Nanobody recognition of a helical surface on an LprI domain

The target is a protein from Pseudoalteromonas that contains a lysozyme inhibitor LprI N-terminal domain, and the sequence used here may cover only one domain. The site is mostly helical, with aromatic and aliphatic side chains, several basic residues and a few acidic ones. The binder is a nanobody, numbered sequentially along its chain rather than by an antibody scheme. All structures and outcomes here are computed, not measured.

Target sequence: MAVLKQISTQRVFAGGIKDAAHAEHIAKQAEVAENDYELIFDELEIQALRRALYSKESDYLFFDYMAAVTEFGETSSEAVAAKQAWLTQRNAIKATYTKPE

Starting nanobody: QVQLVETGGGLVQPGGSLRLSCAASGFPFSRLYAGWARQVPGKGLEWVSYITTSGNTYYQDSVKGRFTISRDNAKSTVYLQMNSLKPEDTAVYYCATVDVEDDDSGGEISWGQGTQVTVSS

Structure prediction before any mutation:
Amino acid sequence: MAVLKQISTQRVFAGGIKDAAHAEHIAKQAEVAENDYELIFDELEIQALRRALYSKESDYLFFDYMAAVTEFGETSSEAVAAKQAWLTQRNAIKATYTKPE
Amino acid sequence: QVQLVETGGGLVQPGGSLRLSCAASGFPFSRLYAGWARQVPGKGLEWVSYITTSGNTYYQDSVKGRFTISRDNAKSTVYLQMNSLKPEDTAVYYCATVDVEDDDSGGEISWGQGTQVTVSS
């Protein structure tokens, strides 16, 4: 489950939040502006959201990296480039769902 | 560090079956992408199959429909079920893992010692 944190005050004002639609409803009831709250997932939920995006958007690059490793060698320029392409996309996904402090 | 031990290799006749196992230790296996590569005599290393932490699977075209990769996270083990074996499948099979979790892994590959599979002609 997630919590709502008001940006202007840095205070958590709601918990037990399921999704963005639920968050919007609760924020309106709390009179917190749309641009003044953020939805914060716990670490397990962040990992689950990231894994869904990895499956859809980065895993094919991992398989390209593995193919390059076996065809050209792990230290080859082809494998290094494929690794970098995979990690670049994977890191962009991590940045989409950052872990709480 | 991840330690990988392959078992299940051996000698089998064409058309036969083998099941390879790779037990991982020294790291939480549920955080690893895992798979199999093989070293064919007189040729380079070639990938065979990989399985992600979410259960997505990939196979080299020459083994699709004959080989099945699976994982058992409770036993920290990845399996390769090999059916309808052909002489061209003769190779040393290596287990491989990559740490892909959000702990700043560089995506480095860990390799097992290898297990020999021989399909007699």
């Amino acid at each position: 489950m997630a919590v709502l944190k008001q940006i202007s005050t840095q205070r958590v004002f709601a918990g037990g939040i399921k999704d963005a639609a639920h968050a919007e409803h609760i924020a309106k009831q709390a009179e917190v502006a749309e641009n003044d709250y953020e939805l914060i997932f716990d670490e397990l939920e962040i990992q689950a959201l990231r894994r869904a995006l990895y499956s859809k958007e980065s895993d094919y690059l991992f398989f390209d990296y593995m193919a390059a490793v076996t065809e050209f060698g792990e230290t080859s320029s082809e494998a290094v480039a494929a690794k970098q392409a995979w990690l670049t996309q994977r890191n962009a996904i991590k940045a989409t769902y950052t872990k709480p402090e | 560090q991840v330690q990988l031990v392959e078992t299940g290799g051996g000698l089998v006749q064409p058309g036969g079956s083998l099941r390879l196992s790779c037990a991982a230790s020294g790291f939480p296996f549920s955080r690893l992408y895992a798979g199999w590569a093989r070293q064919v005599p007189g040729k380079g290393l070639e990938w065979v199959s990989y399985i992600t932490t979410s259960g997505n699977t990939y196979y080299q075209d020459s083994v699709k429909g004959r080989f099945t990769i699976s994982r058992d996270n409770a036993k920290s083990t990845v399996y390769l079920q090999m059916n309808s074996l052909k002489p061209e499948d003769t190779a040393v099979y290596y287990c491989a893992t990559v740490d892909v979790e959000d702990d700043d892994s560089g995506g480095e590959i860990s390799w097992g010692q290898g297990t020999q599979v021989t399909v007699s002609s």

In the starting model, nanobody Tyr33 in CDR1 hydrogen bonds to target Asp59, while Tyr50 and Tyr58 in CDR2 rest against target Phe63. From CDR3, Val98 and Val100 meet target Trp86, Glu101 pairs with target Arg51, and Ile109 lies across a largely nonpolar patch. Each design is compared with the template, the best sequence so far. Edits are always in the nanobody.

The first design has glutamate in place of Asp103 and asparagine in place of Gly106, both in CDR3. The predicted effect is positive. Asp103 has no steady partner, whereas glutamate, one methylene longer, forms a salt bridge with target Arg50. Gly106 only grazes the target, but Asn106 makes a backbone hydrogen bond to target Lys83. Either gain could be responsible, and both edits enter the template.

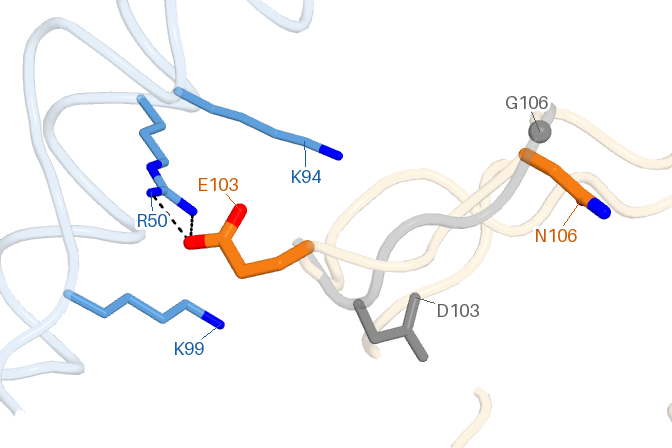
Glu103 and Asn106 near target Arg50, Lys94 and Lys99, with the old binder overlaid on the new pose; old side chains are gray, new ones orange and target residues blue. Only one of the repeated predictions is pictured each time, with dashes for its possible hydrogen bonds; the text goes by what most predictions agree on, which may be fewer bonds.

With proline in place of Tyr33 and aspartate in place of Ser54 in CDR2, the modelled interface deteriorates sharply. Proline touches target Asp59, Phe62 and Phe63 but cannot donate the tyrosine's hydrogen bond. Asp54 settles against target Ser55, the pose shifts, and nanobody Val100 loses target Trp86. The missing hydrogen bond is a plausible cause, though the two edits cannot be separated.

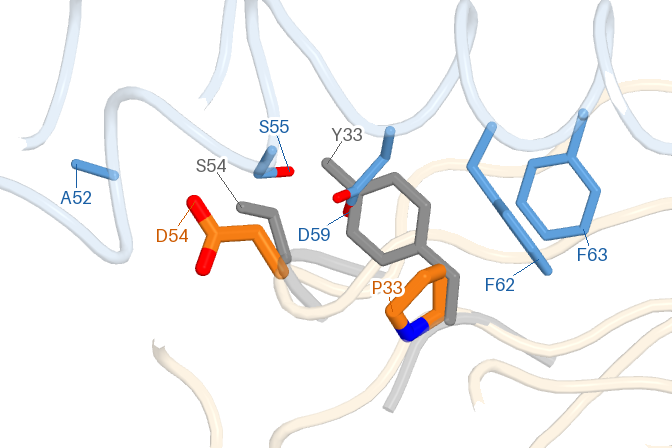
Pro33 and Asp54 with target Ser55, Asp59, Phe62 and Phe63, the old binder overlaid.

Phenylalanine in place of Tyr58, together with aspartate in place of Glu101, gives a poorer predicted binder. Phe58 rests on target Phe63, where the template's tyrosine has no steady contact. The shorter acid at 101 gives up both packing and a salt bridge with target Arg51, turning to target Arg50 and Tyr54. Nanobody Val100 again leaves target Trp86. Keeping the charge may not be enough when the reach changes.

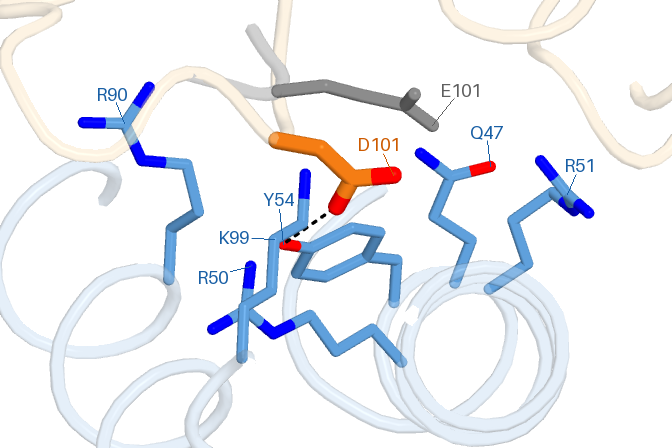
Asp101 with target Arg50, Arg51 and Tyr54.

Leucine in place of Val100, a single edit, is strongly disfavored by the calculation. Valine packs against target Trp86 and makes a backbone hydrogen bond to target Arg90. Leucine only brushes these residues, and nanobody Gly107 loses its backbone bond to target Tyr65. Since both side chains are hydrophobic, the likely problem is fit: the larger one may hold the loop away from the surface.

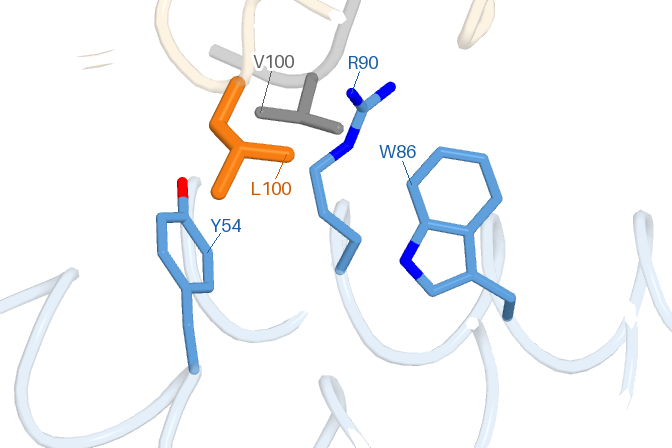
Leu100 with target Tyr54, Trp86 and Arg90.

The next design has tyrosine in place of Thr53 in CDR2 and methionine in place of Ile109. Its predicted effect is negative. Tyr53 leans on target Arg51, as threonine does. Methionine, however, keeps none of isoleucine's steady contacts with target Tyr65, Met66, Val69 and Glu74, and both nanobody valines at 98 and 100 lose target Trp86. A flexible chain may fill this patch less well than a branched one, although Tyr53 could share the blame.

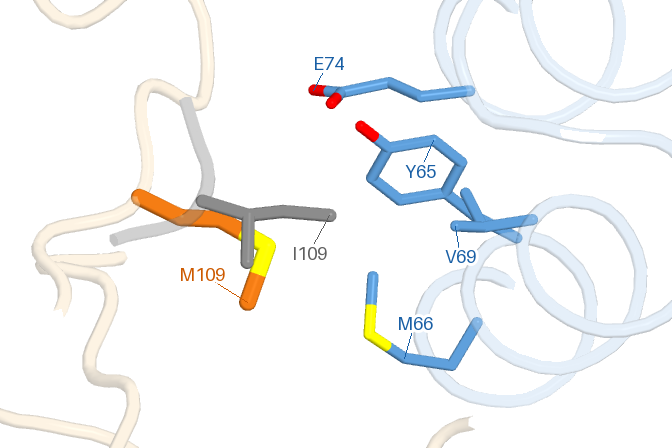
Met109 with target Tyr65, Met66, Val69 and Glu74.

Glycine in place of Asp102 in CDR3 improves the modelled interface. The backbone hydrogen bond to target Lys94 survives without the side chain. Nearby, nanobody Val100 gains packing against target Tyr54, while Thr53 loses its hold on target Arg51. Glycine's conformational freedom may let the loop seat more comfortably. This edit joins the template.

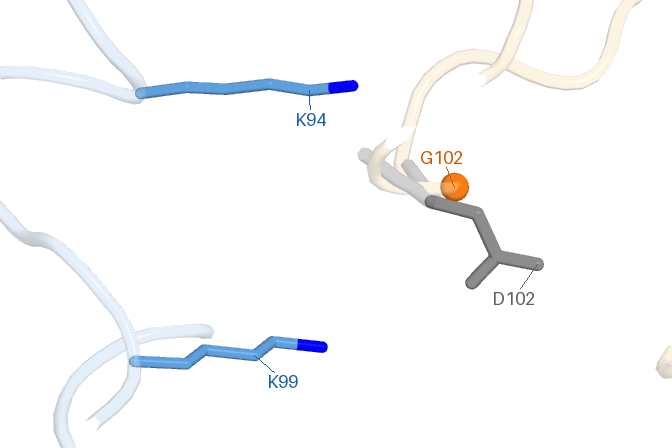
Gly102 with target Lys94 and Lys99.

Asparagine in place of Asp104 leaves the prediction essentially unchanged. Neither residue has a steady target contact, so the charge at this CDR3 position seems to matter little. The template keeps aspartate.

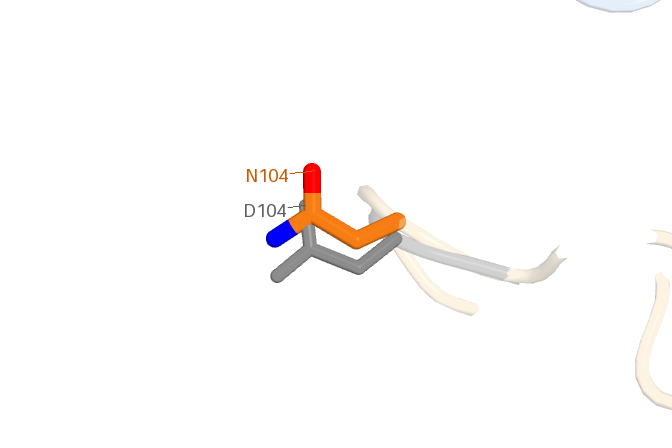
Asn104, with no target residue close enough to draw.

Arginine in place of Tyr33, combined with aspartate in place of Glu101, makes a much poorer predicted binder. No reliable pose emerges, so new contacts cannot be read. Arginine might seem a natural partner for target Asp59, but the design removes the ring beside target Phe62 and also shortens the acid that reaches target Arg51.

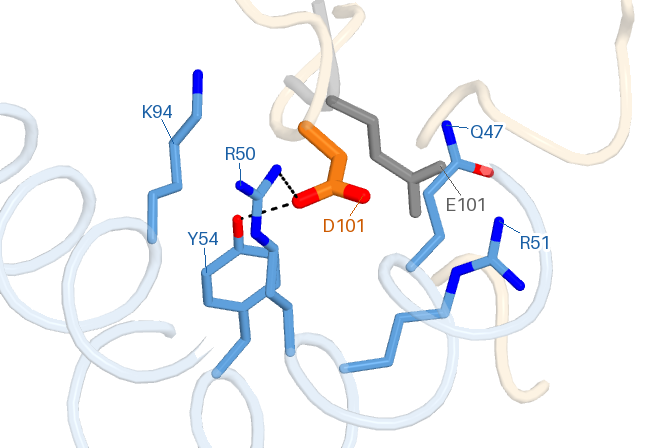
Asp101 with target Arg50, Arg51 and Tyr54.

For asparagine in place of Tyr50 and isoleucine in place of Val100, the predicted effect is strongly negative, and the nanobody cannot be placed with confidence. In the template, Tyr50 covers target Phe62 and Phe63, a job poorly suited to a small amide. Isoleucine, like leucine, adds bulk where valine sits against target Tyr54 and Trp86. Either edit could account for the result.

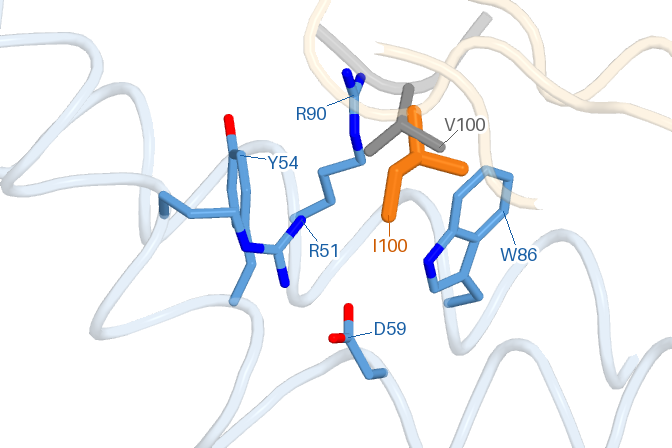
Ile100 with target Tyr54, Trp86 and Arg90.

The calculation heavily disfavors methionine in place of Thr53 with asparagine in place of Asp99 in CDR3. Again the pose is uncertain. In the template these residues only skim target Arg51 and Arg90, respectively, so their contacts do not explain so large a loss.

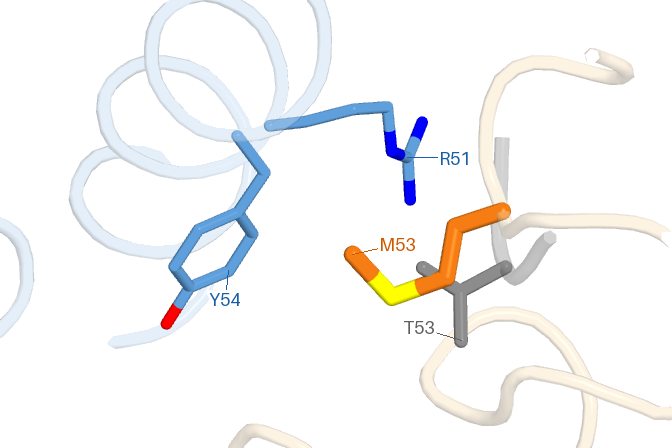
Met53 with target Arg51 and Tyr54.

With leucine in place of Tyr58 and histidine in place of Ile109, the modelled interface deteriorates. Leucine maintains contact with target Phe63 and adds target Met66. The more polar histidine merely grazes Met66, abandoning the rest of isoleucine's patch. As in the Met109 design, nanobody Leu45 in the framework also loses target Thr70. The recurrence points toward position 109 without isolating it.

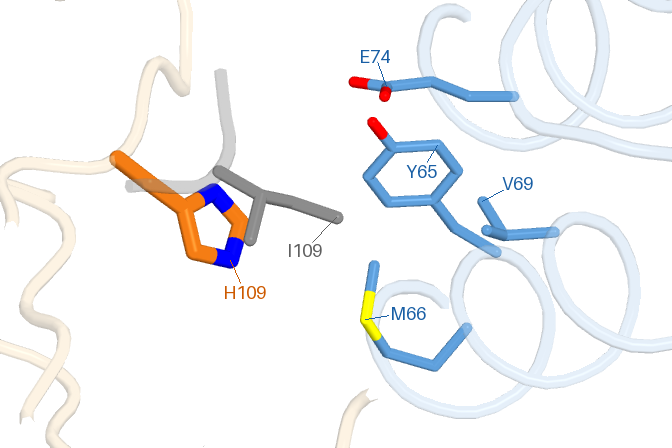
His109 with target Tyr65, Met66, Val69 and Glu74.

Valine in place of Thr53 and glycine in place of Glu101 yield a far poorer predicted binder, with no dependable pose. Valine is close to threonine in shape, whereas glycine removes the entire side chain that packs and pairs with target Arg51. That deletion is the more obvious suspect, though it is not tested alone.

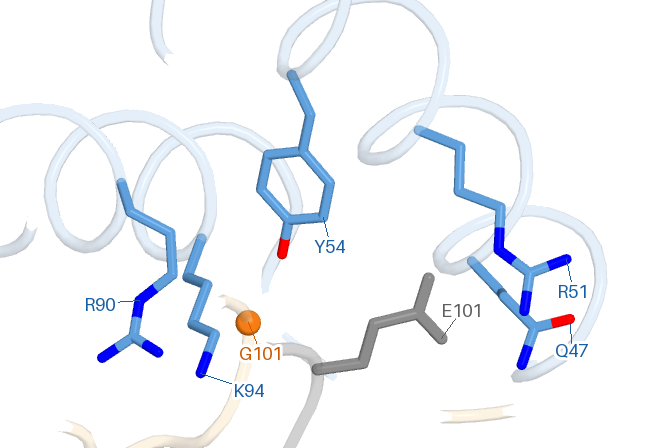
Gly101, overlaid on the template's pose, with target Arg51, Tyr54 and Arg90.

Methionine in place of Tyr33 has a large negative predicted effect. It still touches target Phe62 but loses both the packing and the hydrogen bond with target Asp59. The disturbance extends to nanobody Val100, which loses target Tyr54 and its backbone bonds to target Arg90 and Lys94. This single edit suggests that hydrophobicity is insufficient here, and that tyrosine's rigid ring and hydroxyl together help position the nanobody.

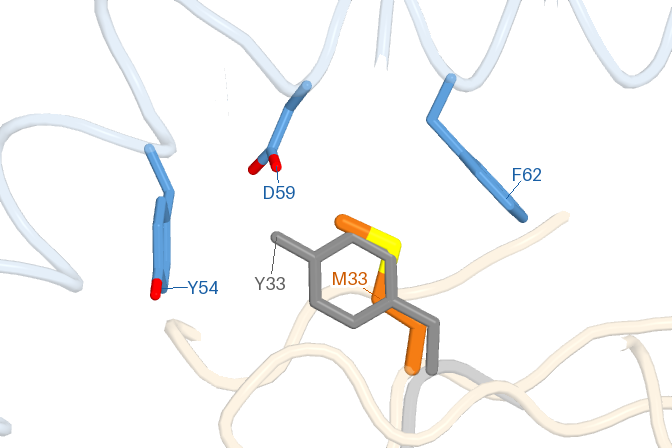
Met33 with target Tyr54, Asp59 and Phe62.

Proline in place of Thr53 is disfavored by the calculation. It packs against target Arg51 more closely than threonine does, yet nanobody Val100 loses its backbone bond to target Lys94. The contacts offer no clear explanation. Every design replacing Thr53 has fared worse, so this residue may help shape CDR2.

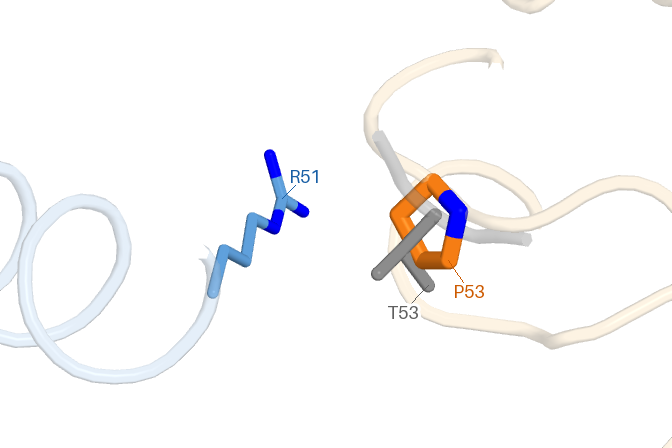
Pro53 with target Arg51.

Asparagine in place of Arg31 and alanine in place of Leu32, both in CDR1, give a better predicted binder. Neither position contacts the target steadily, before or after. Elsewhere, nanobody Val100 gains packing on target Arg90, and Ser30 loses a backbone bond to target Arg51. Removing a positive charge near a basic surface might help, as might a change in loop shape, but the contacts do not decide the matter. Both edits are carried into the template.

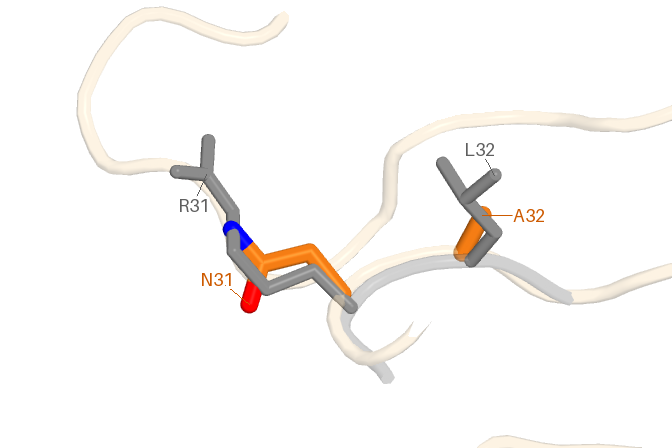
Asn31 and Ala32, with no target residue close enough to draw.

With lysine in place of Glu101 and alanine in place of Gly102, the modelled interface deteriorates severely. Glutamate's salt bridge to target Arg51 and its packing on target Tyr54 disappear, as does the backbone bond from position 102 to target Lys94. Nanobody Glu103 also loses target Arg50. A positive charge among these basic residues is probably repelled, and alanine may further restrict the loop.

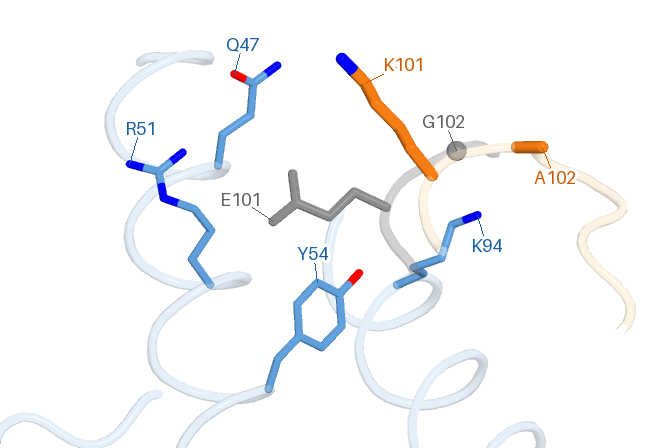
Lys101 and Ala102 with target Arg51, Tyr54 and Lys94.

Valine in place of Ser105 and serine in place of Gly107, both in CDR3, have a negative predicted effect. Valine keeps a backbone bond to target Arg90 and adds one to target Asn91, but lacks the hydroxyl that bonds to Arg90 and Lys94. Ser107 trades glycine's bond to target Tyr65 for contacts with target Lys83, Trp86 and Arg90. Nanobody Glu108 gains a salt bridge to Lys83 but also approaches the like charge of target Glu74. The new contacts apparently fail to repay those lost.

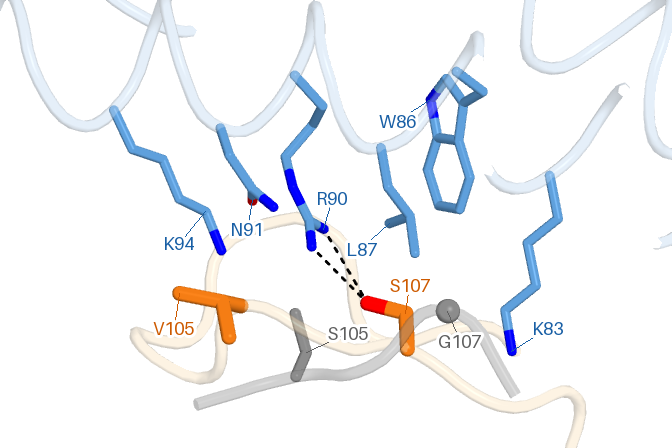
Val105 and Ser107 with target Lys83, Trp86, Arg90 and Lys94.

Proline in place of Tyr58 with alanine in place of Gly107 is neither favored nor disfavored by the calculation. Proline preserves contact with target Phe63, and alanine exchanges the bond to target Tyr65 for packing on target Trp86. Both positions seem to allow some variation, unless the two effects cancel. The template stays as it is.

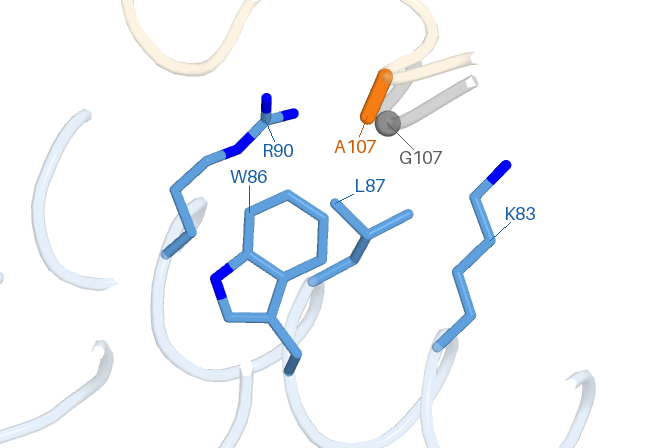
Ala107 with target Lys83, Trp86, Leu87 and Arg90.

The best design overall carries Asn31, Ala32, Gly102, Glu103 and Asn106. It is a far better predicted binder than the starting nanobody, and its interface is modelled with confidence.

Final nanobody: QVQLVETGGGLVQPGGSLRLSCAASGFPFSNAYAGWARQVPGKGLEWVSYITTSGNTYYQDSVKGRFTISRDNAKSTVYLQMNSLKPEDTAVYYCATVDVEGEDSNGEISWGQGTQVTVSS

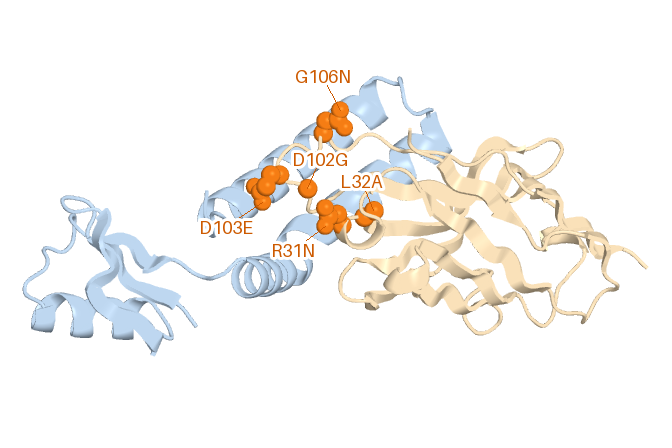
The final complex, with the target pale blue, the nanobody pale orange and side chains that differ from the start as orange spheres.

Against this target, the predictions favor closely fitted nonpolar contacts bordered by acidic and hydrogen-bonding groups. The clearest requirements, each tested by a single edit, are nanobody Tyr33 against target Asp59 and Phe62, and a compact Val100 against target Tyr54, Trp86 and Arg90. Paired edits also support an aromatic Tyr50 over target Phe63 and a branched Ile109 on target Tyr65, Met66 and Val69.

Along the target's basic edge, the calculation favors the reach of glutamate, with nanobody Glu101 meeting target Arg51 and Glu103 meeting target Arg50 and Lys99. A flexible Gly102 and the hydroxyl of Ser105 suit the region around target Lys94 and Arg90. Positions 58, 104 and 107 appear more tolerant, and the smaller, neutral pair at 31 and 32 is favored despite making no steady contact. The predictions argue against replacing Tyr33, Thr53 or Ile109, enlarging Val100, and shortening the side chain or reversing the charge of Glu101.